Ranking minibinder variants against the toxin CcdB

The target, the bacterial toxin CcdB: MSQYTVYRNTSPNSREQYPYFIDIQNELLSDIDSRVIMPISLLVNKNSQVKIITPVIEISNLKYVIMTKSITTLPKDRLKVSNIVCIKPEVHSSIVATMDLIISGI

The starting design, a 90-residue minibinder: SLEGLTKPSRLVARDFVVEGMAALHKIQAEGKPDAVERFRKEAYKLYLKAKKAAEKNVKDPAERARTIAILNRRMQKLVNFFKAEWKANN

Predicted starting complex, target first:
């Protein structure tokens, strides 16, 4: 598992609204049995108004937003290798900047 | 910043942020007129929970004190963030 890995969301309850999620867990906590994630939603006109709060990424030539305010944890068994889509290390500074606006970092 | 803190401190700080944001979203969605006061009380309860976890799991006294100070500062910032969001939407 590496930081900024994007996974396909397979949960029936949320996958329509959030087709992906991104693992943002700091490597220093890699041996903890859960990982911090943020859901990812398709970019539409209304959810693009504040790019710093909702970083924009591209997955398979479509644009998505990282829902930084919906930060949560998942058990490691929800982060399956078969569901890996891509790794986006370039979002690091955007994630840090967004969290600094809310609570002075993570 | 969390620089120099050991894993127990980082975990306590991580869990506080996750739980705090969950509480923020729940109280915002409930939409009651006293939302700011309700969130302030809830954030303080979460801070006390995190403080207890730090007291139990962070063995070095200087690190423990620093971690608790960070948790308190994060609580204050989170409450201020909620106030601003609430005012902008209500």
């Amino acid at each position: 598992m590496s930081q900024y890995t994007v996974y396909r969301n397979t949960s029936p309850n949320s996958r329509e609204q959030y087709p992906y999620f991104i693992d943002i867990q700091n490597e220093l906590l890699s041996d903890i049995d859960s990982r911090v994630i943020m859901p990812i939603s398709l970019l539409v006109n209304k959810n693009s108004q504040v790019k710093i709060i909702t970083p924009v990424i591209e997955i398979s030539n479509l644009k998505y937003v990282i829902m930084t305010k919906s930060i949560t944890t998942l058990p490691k068994d929800r982060l399956k290798v078969s569901n890996i889509v891509c790794i986006k290390p370039e979002v690091h500074s955007s994630i840090v900047a967004t969290m600094d606006l809310i609570i002075s970092g993570i | 910043s969390l620089e120099g803190l050991t894993k127990p401190s980082r975990l306590v700080a991580r869990d506080f942020v996750v739980e705090g944001m969950a509480a923020l979203h729940k109280i915002q969605a409930e939409g009651k007129p006293d939302a700011v006061e309700r969130f302030r009380k809830e954030a303080y309860k979460l801070y006390l929970k995190a403080k207890k976890a730090a007291e139990k799991n962070v063995k070095d006294p200087a690190e423990r004190a620093r971690t608790i100070a960070i948790l308190n500062r994060r609580m204050q910032k989170l409450v201020n963030f909620f106030k601003a969001e609430w005012k902008a939407n209500n």

The binder's first helix runs from a CcdB loop carrying Leu28, Leu29, Asp31 and Ile32, across strand residues Ser34, Val36, Thr72 and Thr73, to Lys69 and Ile71. Its third helix meets the target helix bearing Ile102 and Ile103. Every structure and binding verdict here comes from computation, not experiment. Each round edits the parent, the best binder so far.

1. What happens when L11Y and R14L are combined? Binder Leu11 rests on target Ile32, while Arg14 hydrogen-bonds to target Gln25 and Ser34 and touches Val36. Result: the variant is predicted to bind worse. It has no reliable pose, but leucine cannot make arginine's side-chain hydrogen bonds, which may contribute.

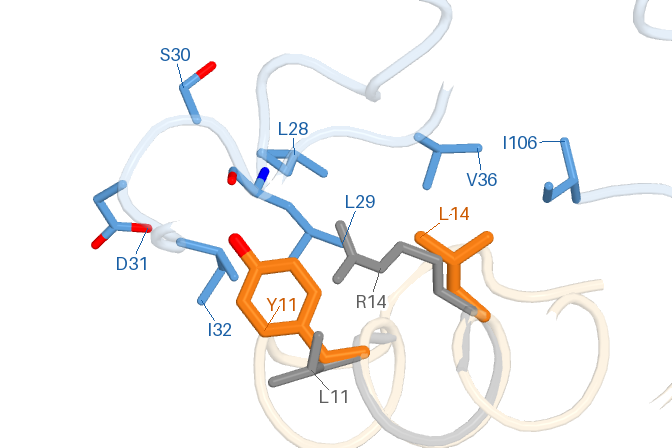
L11Y and R14L overlaid on the parent's pose near target Ile32 and Val36, with old side chains gray, new ones orange and target residues blue. Only one of the repeated predictions is pictured each time, with dashes for its possible hydrogen bonds; the description keeps to bonds found in a majority of the models.

2. What does K7A do to a lysine that touches target Leu29 and forms a salt bridge with Asp31? Result: a predicted loss. The binder's placement is uncertain, though alanine lacks both the charge and the reach for that bridge.

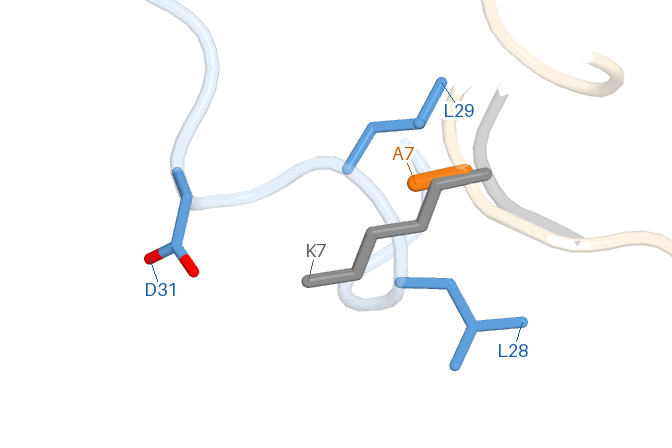
K7A beside target Leu28, Leu29 and Asp31.

3. How do Q28E and K77G fare together? Binder Gln28 has no consistent partner, while Lys77 lies against target Ile103 and hydrogen-bonds to Ser104. Result: the pair ranks higher and becomes the parent. Glu28 also lacks a steady contact, Gly77 only grazes target Ile102 and Ile103, and binder Arg74 loses its hydrogen bond to the target's Gly105 backbone. These contacts do not explain the gain.

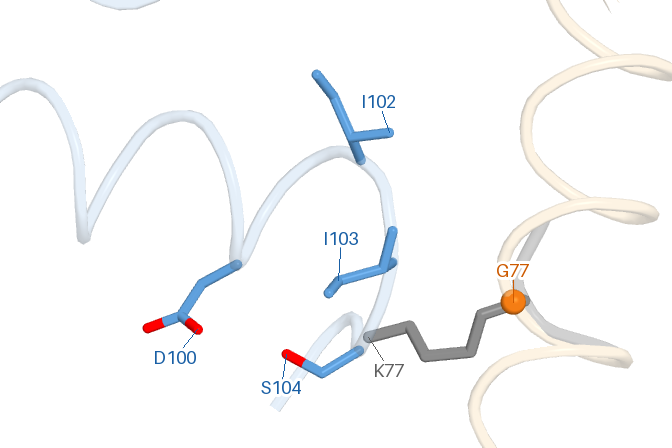
K77G near target Ile102, Ile103 and Ser104.

4. What about V18S with F81M? Binder Val18 sits on target Thr72 and Thr73, and Phe81 on target Lys69 and Ile102. Result: a large predicted loss, with no dependable pose. A small polar serine and a flexible methionine may both pack less well, but their effects cannot be separated.

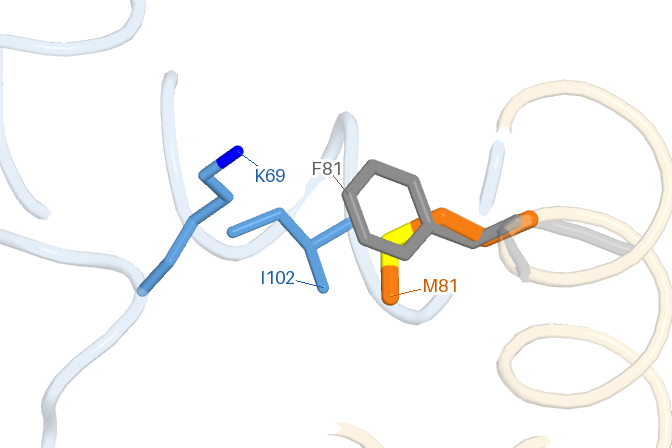
F81M overlaid on the parent's pose by target Lys69 and Ile102.

5. How does K7Y compare with the lysine that meets target Leu29 and Asp31? Result: it is inferior by the score. Tyr7 lies against target Leu29 and Ile32, but this packing apparently does not repay the lost salt bridge.

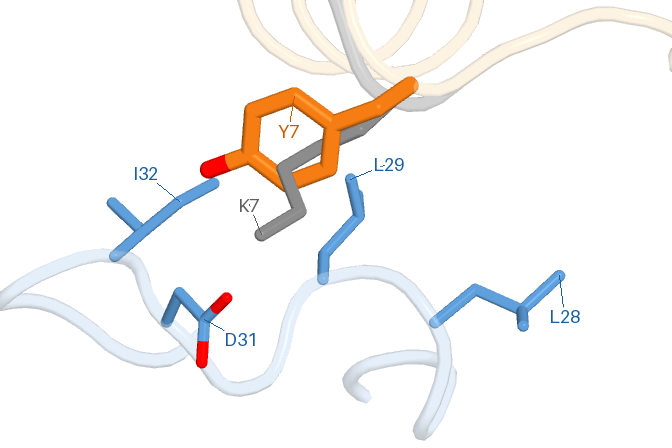
K7Y with target Leu29, Asp31 and Ile32.

6. What follows from R10L, where the arginine leans on target Leu28 and Leu29? Result: the design is predicted to bind better, and the edit is kept. Leu10 touches the same leucines, so the likely benefit is a nonpolar side chain replacing a charged one on a greasy patch.

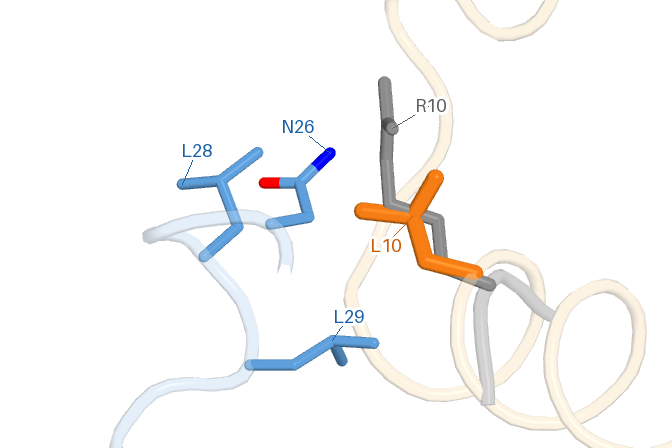
R10L near target Asn26, Leu28 and Leu29.

7. Does L10M change how this position fares against target Leu28 and Leu29? Result: the variant ranks far lower. No trustworthy pose emerges. Methionine is also nonpolar, which suggests that leucine's branched shape matters too.

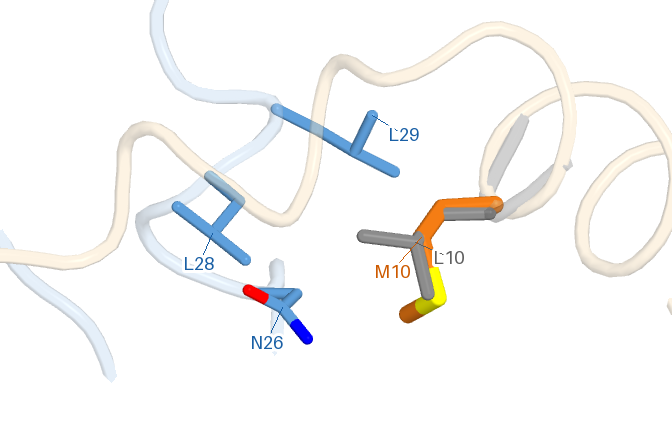
L10M overlaid on the parent's pose beside target Leu28 and Leu29.

8. What is the effect of L10E plus R14L? Binder Leu10 covers target Leu28 and Leu29, while Arg14 bonds to target Gln25 and Ser34 and touches Leu29 and Val36. Result: the predicted effect is strongly negative. The pose is unresolved, but placing a charge by the leucines and removing hydrogen-bond donors could both hurt.

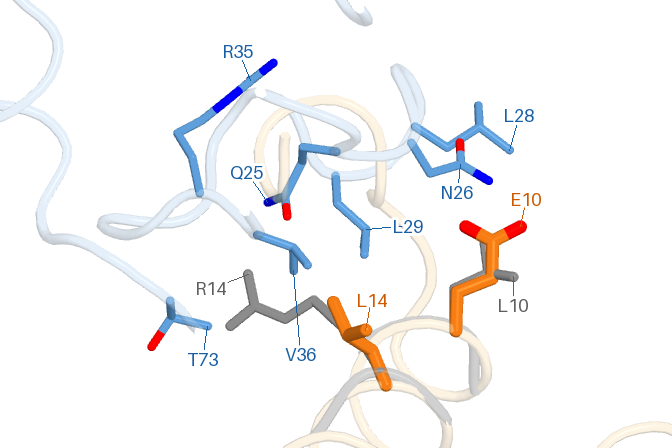
L10E and R14L overlaid on the parent's pose near target Gln25, Leu28, Leu29 and Val36.

9. How does L11F play out at the contact with target Ile32? Result: it is predicted to bind much worse. Phe11 reaches target Leu29 as well as Ile32, but binder Arg14 loses its hydrogen bond to the target's Ser34 backbone. The larger ring may disturb that neighboring interaction.

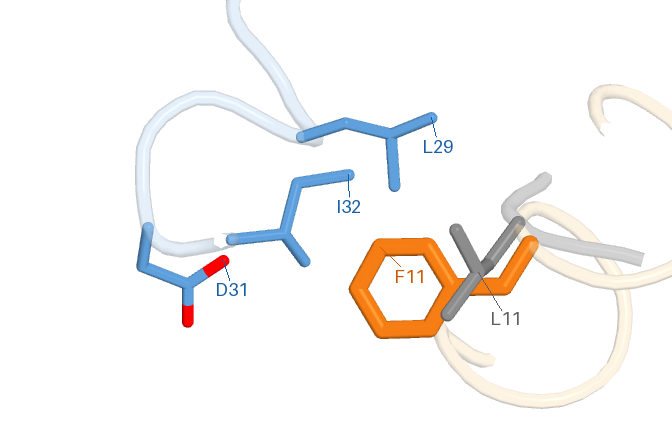
L11F beside target Leu29, Asp31 and Ile32.

10. What does L10E do alone, replacing the leucine on target Leu28 and Leu29? Result: a large predicted loss, even with binder Arg14 intact. The binder cannot be placed reliably; a carboxylate is probably costly to shield from water against these leucines.

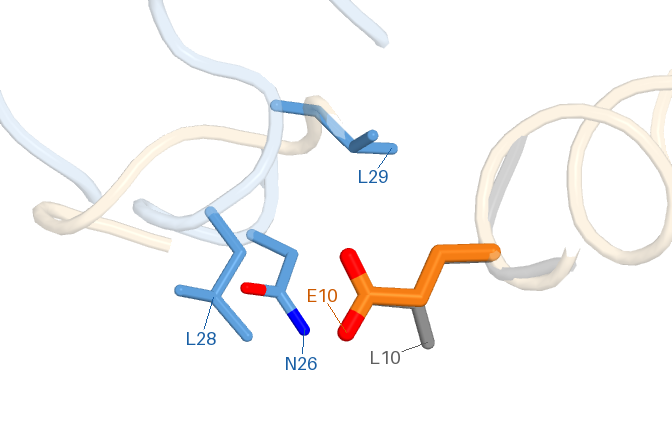
L10E overlaid on the parent's pose near target Leu28 and Leu29.

11. And L10V with R73V? Binder Leu10 contacts target Leu28 and Leu29, whereas Arg73 merely brushes target Ile103. Result: the pair is far inferior by the score and lacks a convincing pose. Valine may be too short at position 10, though the other edit could share the blame.

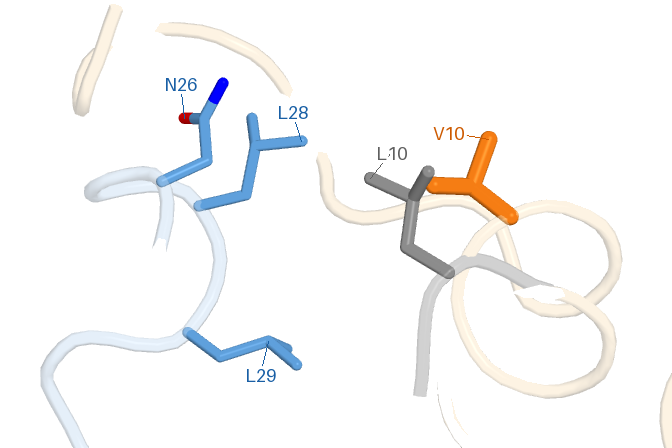
L10V with target Asn26, Leu28 and Leu29.

12. How does L11Y fare by itself, in place of the leucine on target Ile32? Result: it ranks far below the parent. Its contacts are uncertain, but together with round 9 it suggests that an aromatic ring fits poorly here.

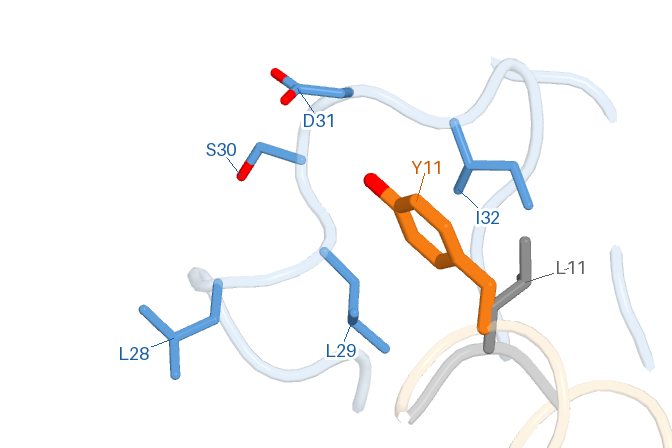
L11Y near target Leu29, Asp31 and Ile32.

13. What comes of L78Y and F81Q? Binder Leu78 rests on target Ile103, and Phe81 on target Lys69 and Ile102. Result: the predicted effect is sharply negative. Tyr78 contacts target Ile102 and Ile103, but Gln81 only skims Leu101 and Ile102, and binder Val17 loses target Ile103. Poorer hydrophobic packing along the target helix is a plausible cause.

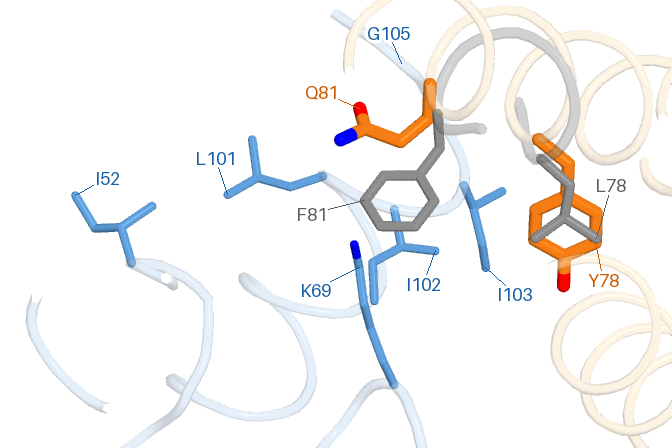
L78Y and F81Q by target Lys69, Leu101, Ile102 and Ile103.

14. Where do M21F and H25N leave the design? Binder Met21 touches target Lys69 and Ile71, while His25 lies against that lysine and hydrogen-bonds to its backbone. Result: a large predicted gain, and both edits carry forward. Phe21 keeps methionine's partners and adds target Met99, Ile102 and Ile103, while Asn25 preserves the backbone bond. Binder Val18 gains target Val36 and Ile71, and binder Glu28 now forms a salt bridge with target Lys69. The ring plausibly fills a hydrophobic space between loop and helix, although neither edit is tested alone.

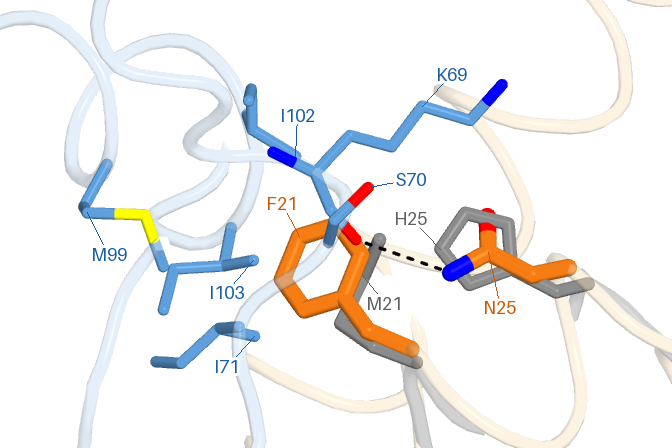
M21F and H25N among target Lys69, Ile71, Met99, Ile102 and Ile103.

15. What happens with V18L and N25L? Binder Val18 nestles against target Val36, Ile71, Thr72 and Thr73, and Asn25 bonds to the target's Lys69 backbone. Result: the variant is predicted to bind far worse. Leu18 keeps the same partners, Leu25 touches Lys69 without the bond, and binder Arg14 gains target Ile32 but loses its Ser34 backbone bond. The missing hydrogen bonds, perhaps with crowding at position 18, may account for it.

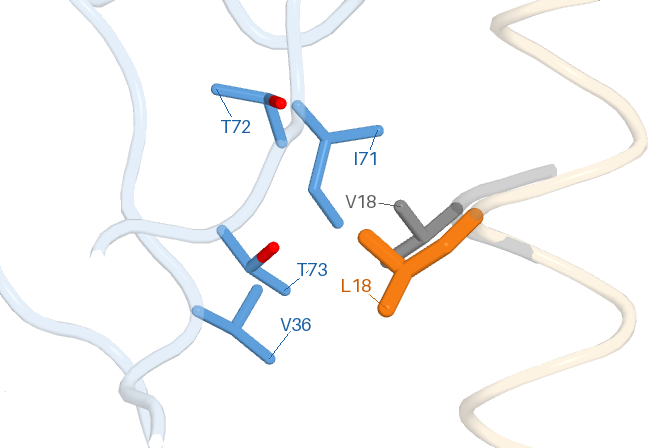
V18L with target Val36, Ile71, Thr72 and Thr73.

16. How do K7H and F81M compare with the parent? Binder Lys7 pairs with target Asp31, and Phe81 now rests on target Ile52 and Ile102. Result: they rank lower. His7 touches target Leu29 and hydrogen-bonds to Asp31 in place of the salt bridge, while Met81 retains only target Ile102. Either change could underlie the loss.

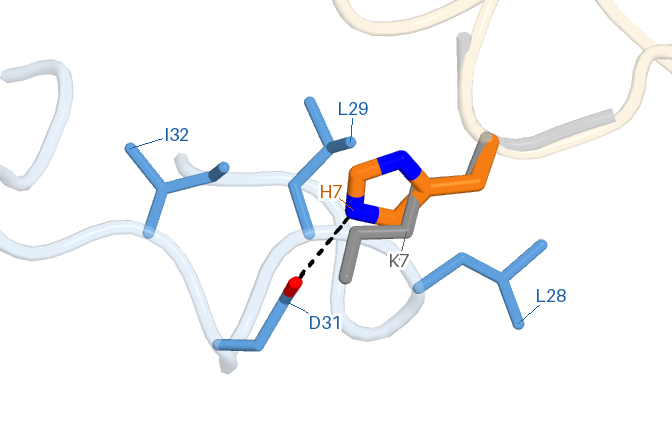
K7H beside target Leu29, Asp31 and Ile32.

The best design comes from round 14. It carries R10L, M21F, H25N, Q28E and K77G, has a confidently modelled interface, and is predicted to bind far better than the start.

Its sequence: SLEGLTKPSLLVARDFVVEGFAALNKIEAEGKPDAVERFRKEAYKLYLKAKKAAEKNVKDPAERARTIAILNRRMQGLVNFFKAEWKANN

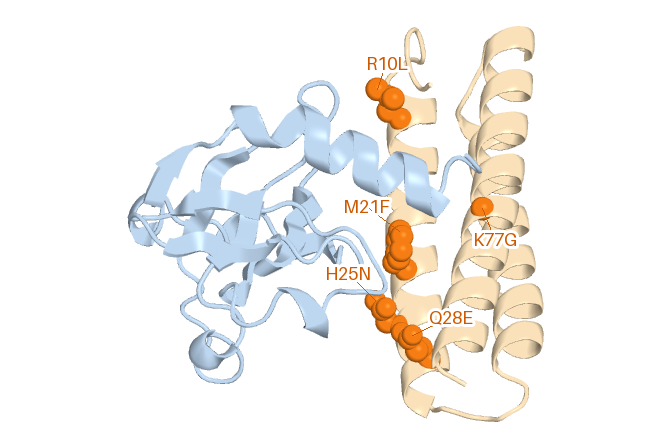
The final complex, with CcdB pale blue, the binder pale orange and side chains that differ from the start as orange spheres.

What does CcdB want from a binder? At the target's Leu28 to Ile32 loop, the predictions favor leucines at binder positions 10 and 11, flanked by Lys7 pairing with target Asp31 and Arg14 bonding to target Gln25 and Ser34. Farther along, they favor compact Val18, and aromatic Phe21 together with Asn25, which bonds to the target's Lys69 backbone. In the best model, binder Glu28 and Glu85 pair with that lysine, while binder Val17, Arg74, Leu78 and Phe81 cover target Ile102 and Ile103.

The predictions disfavor alanine or tyrosine at binder position 7, charged residues or methionine at 10, and aromatic rings at 11. Replacing Arg14, Val18, Asn25, Leu78 or Phe81 also ranks lower, though that evidence comes only from paired edits.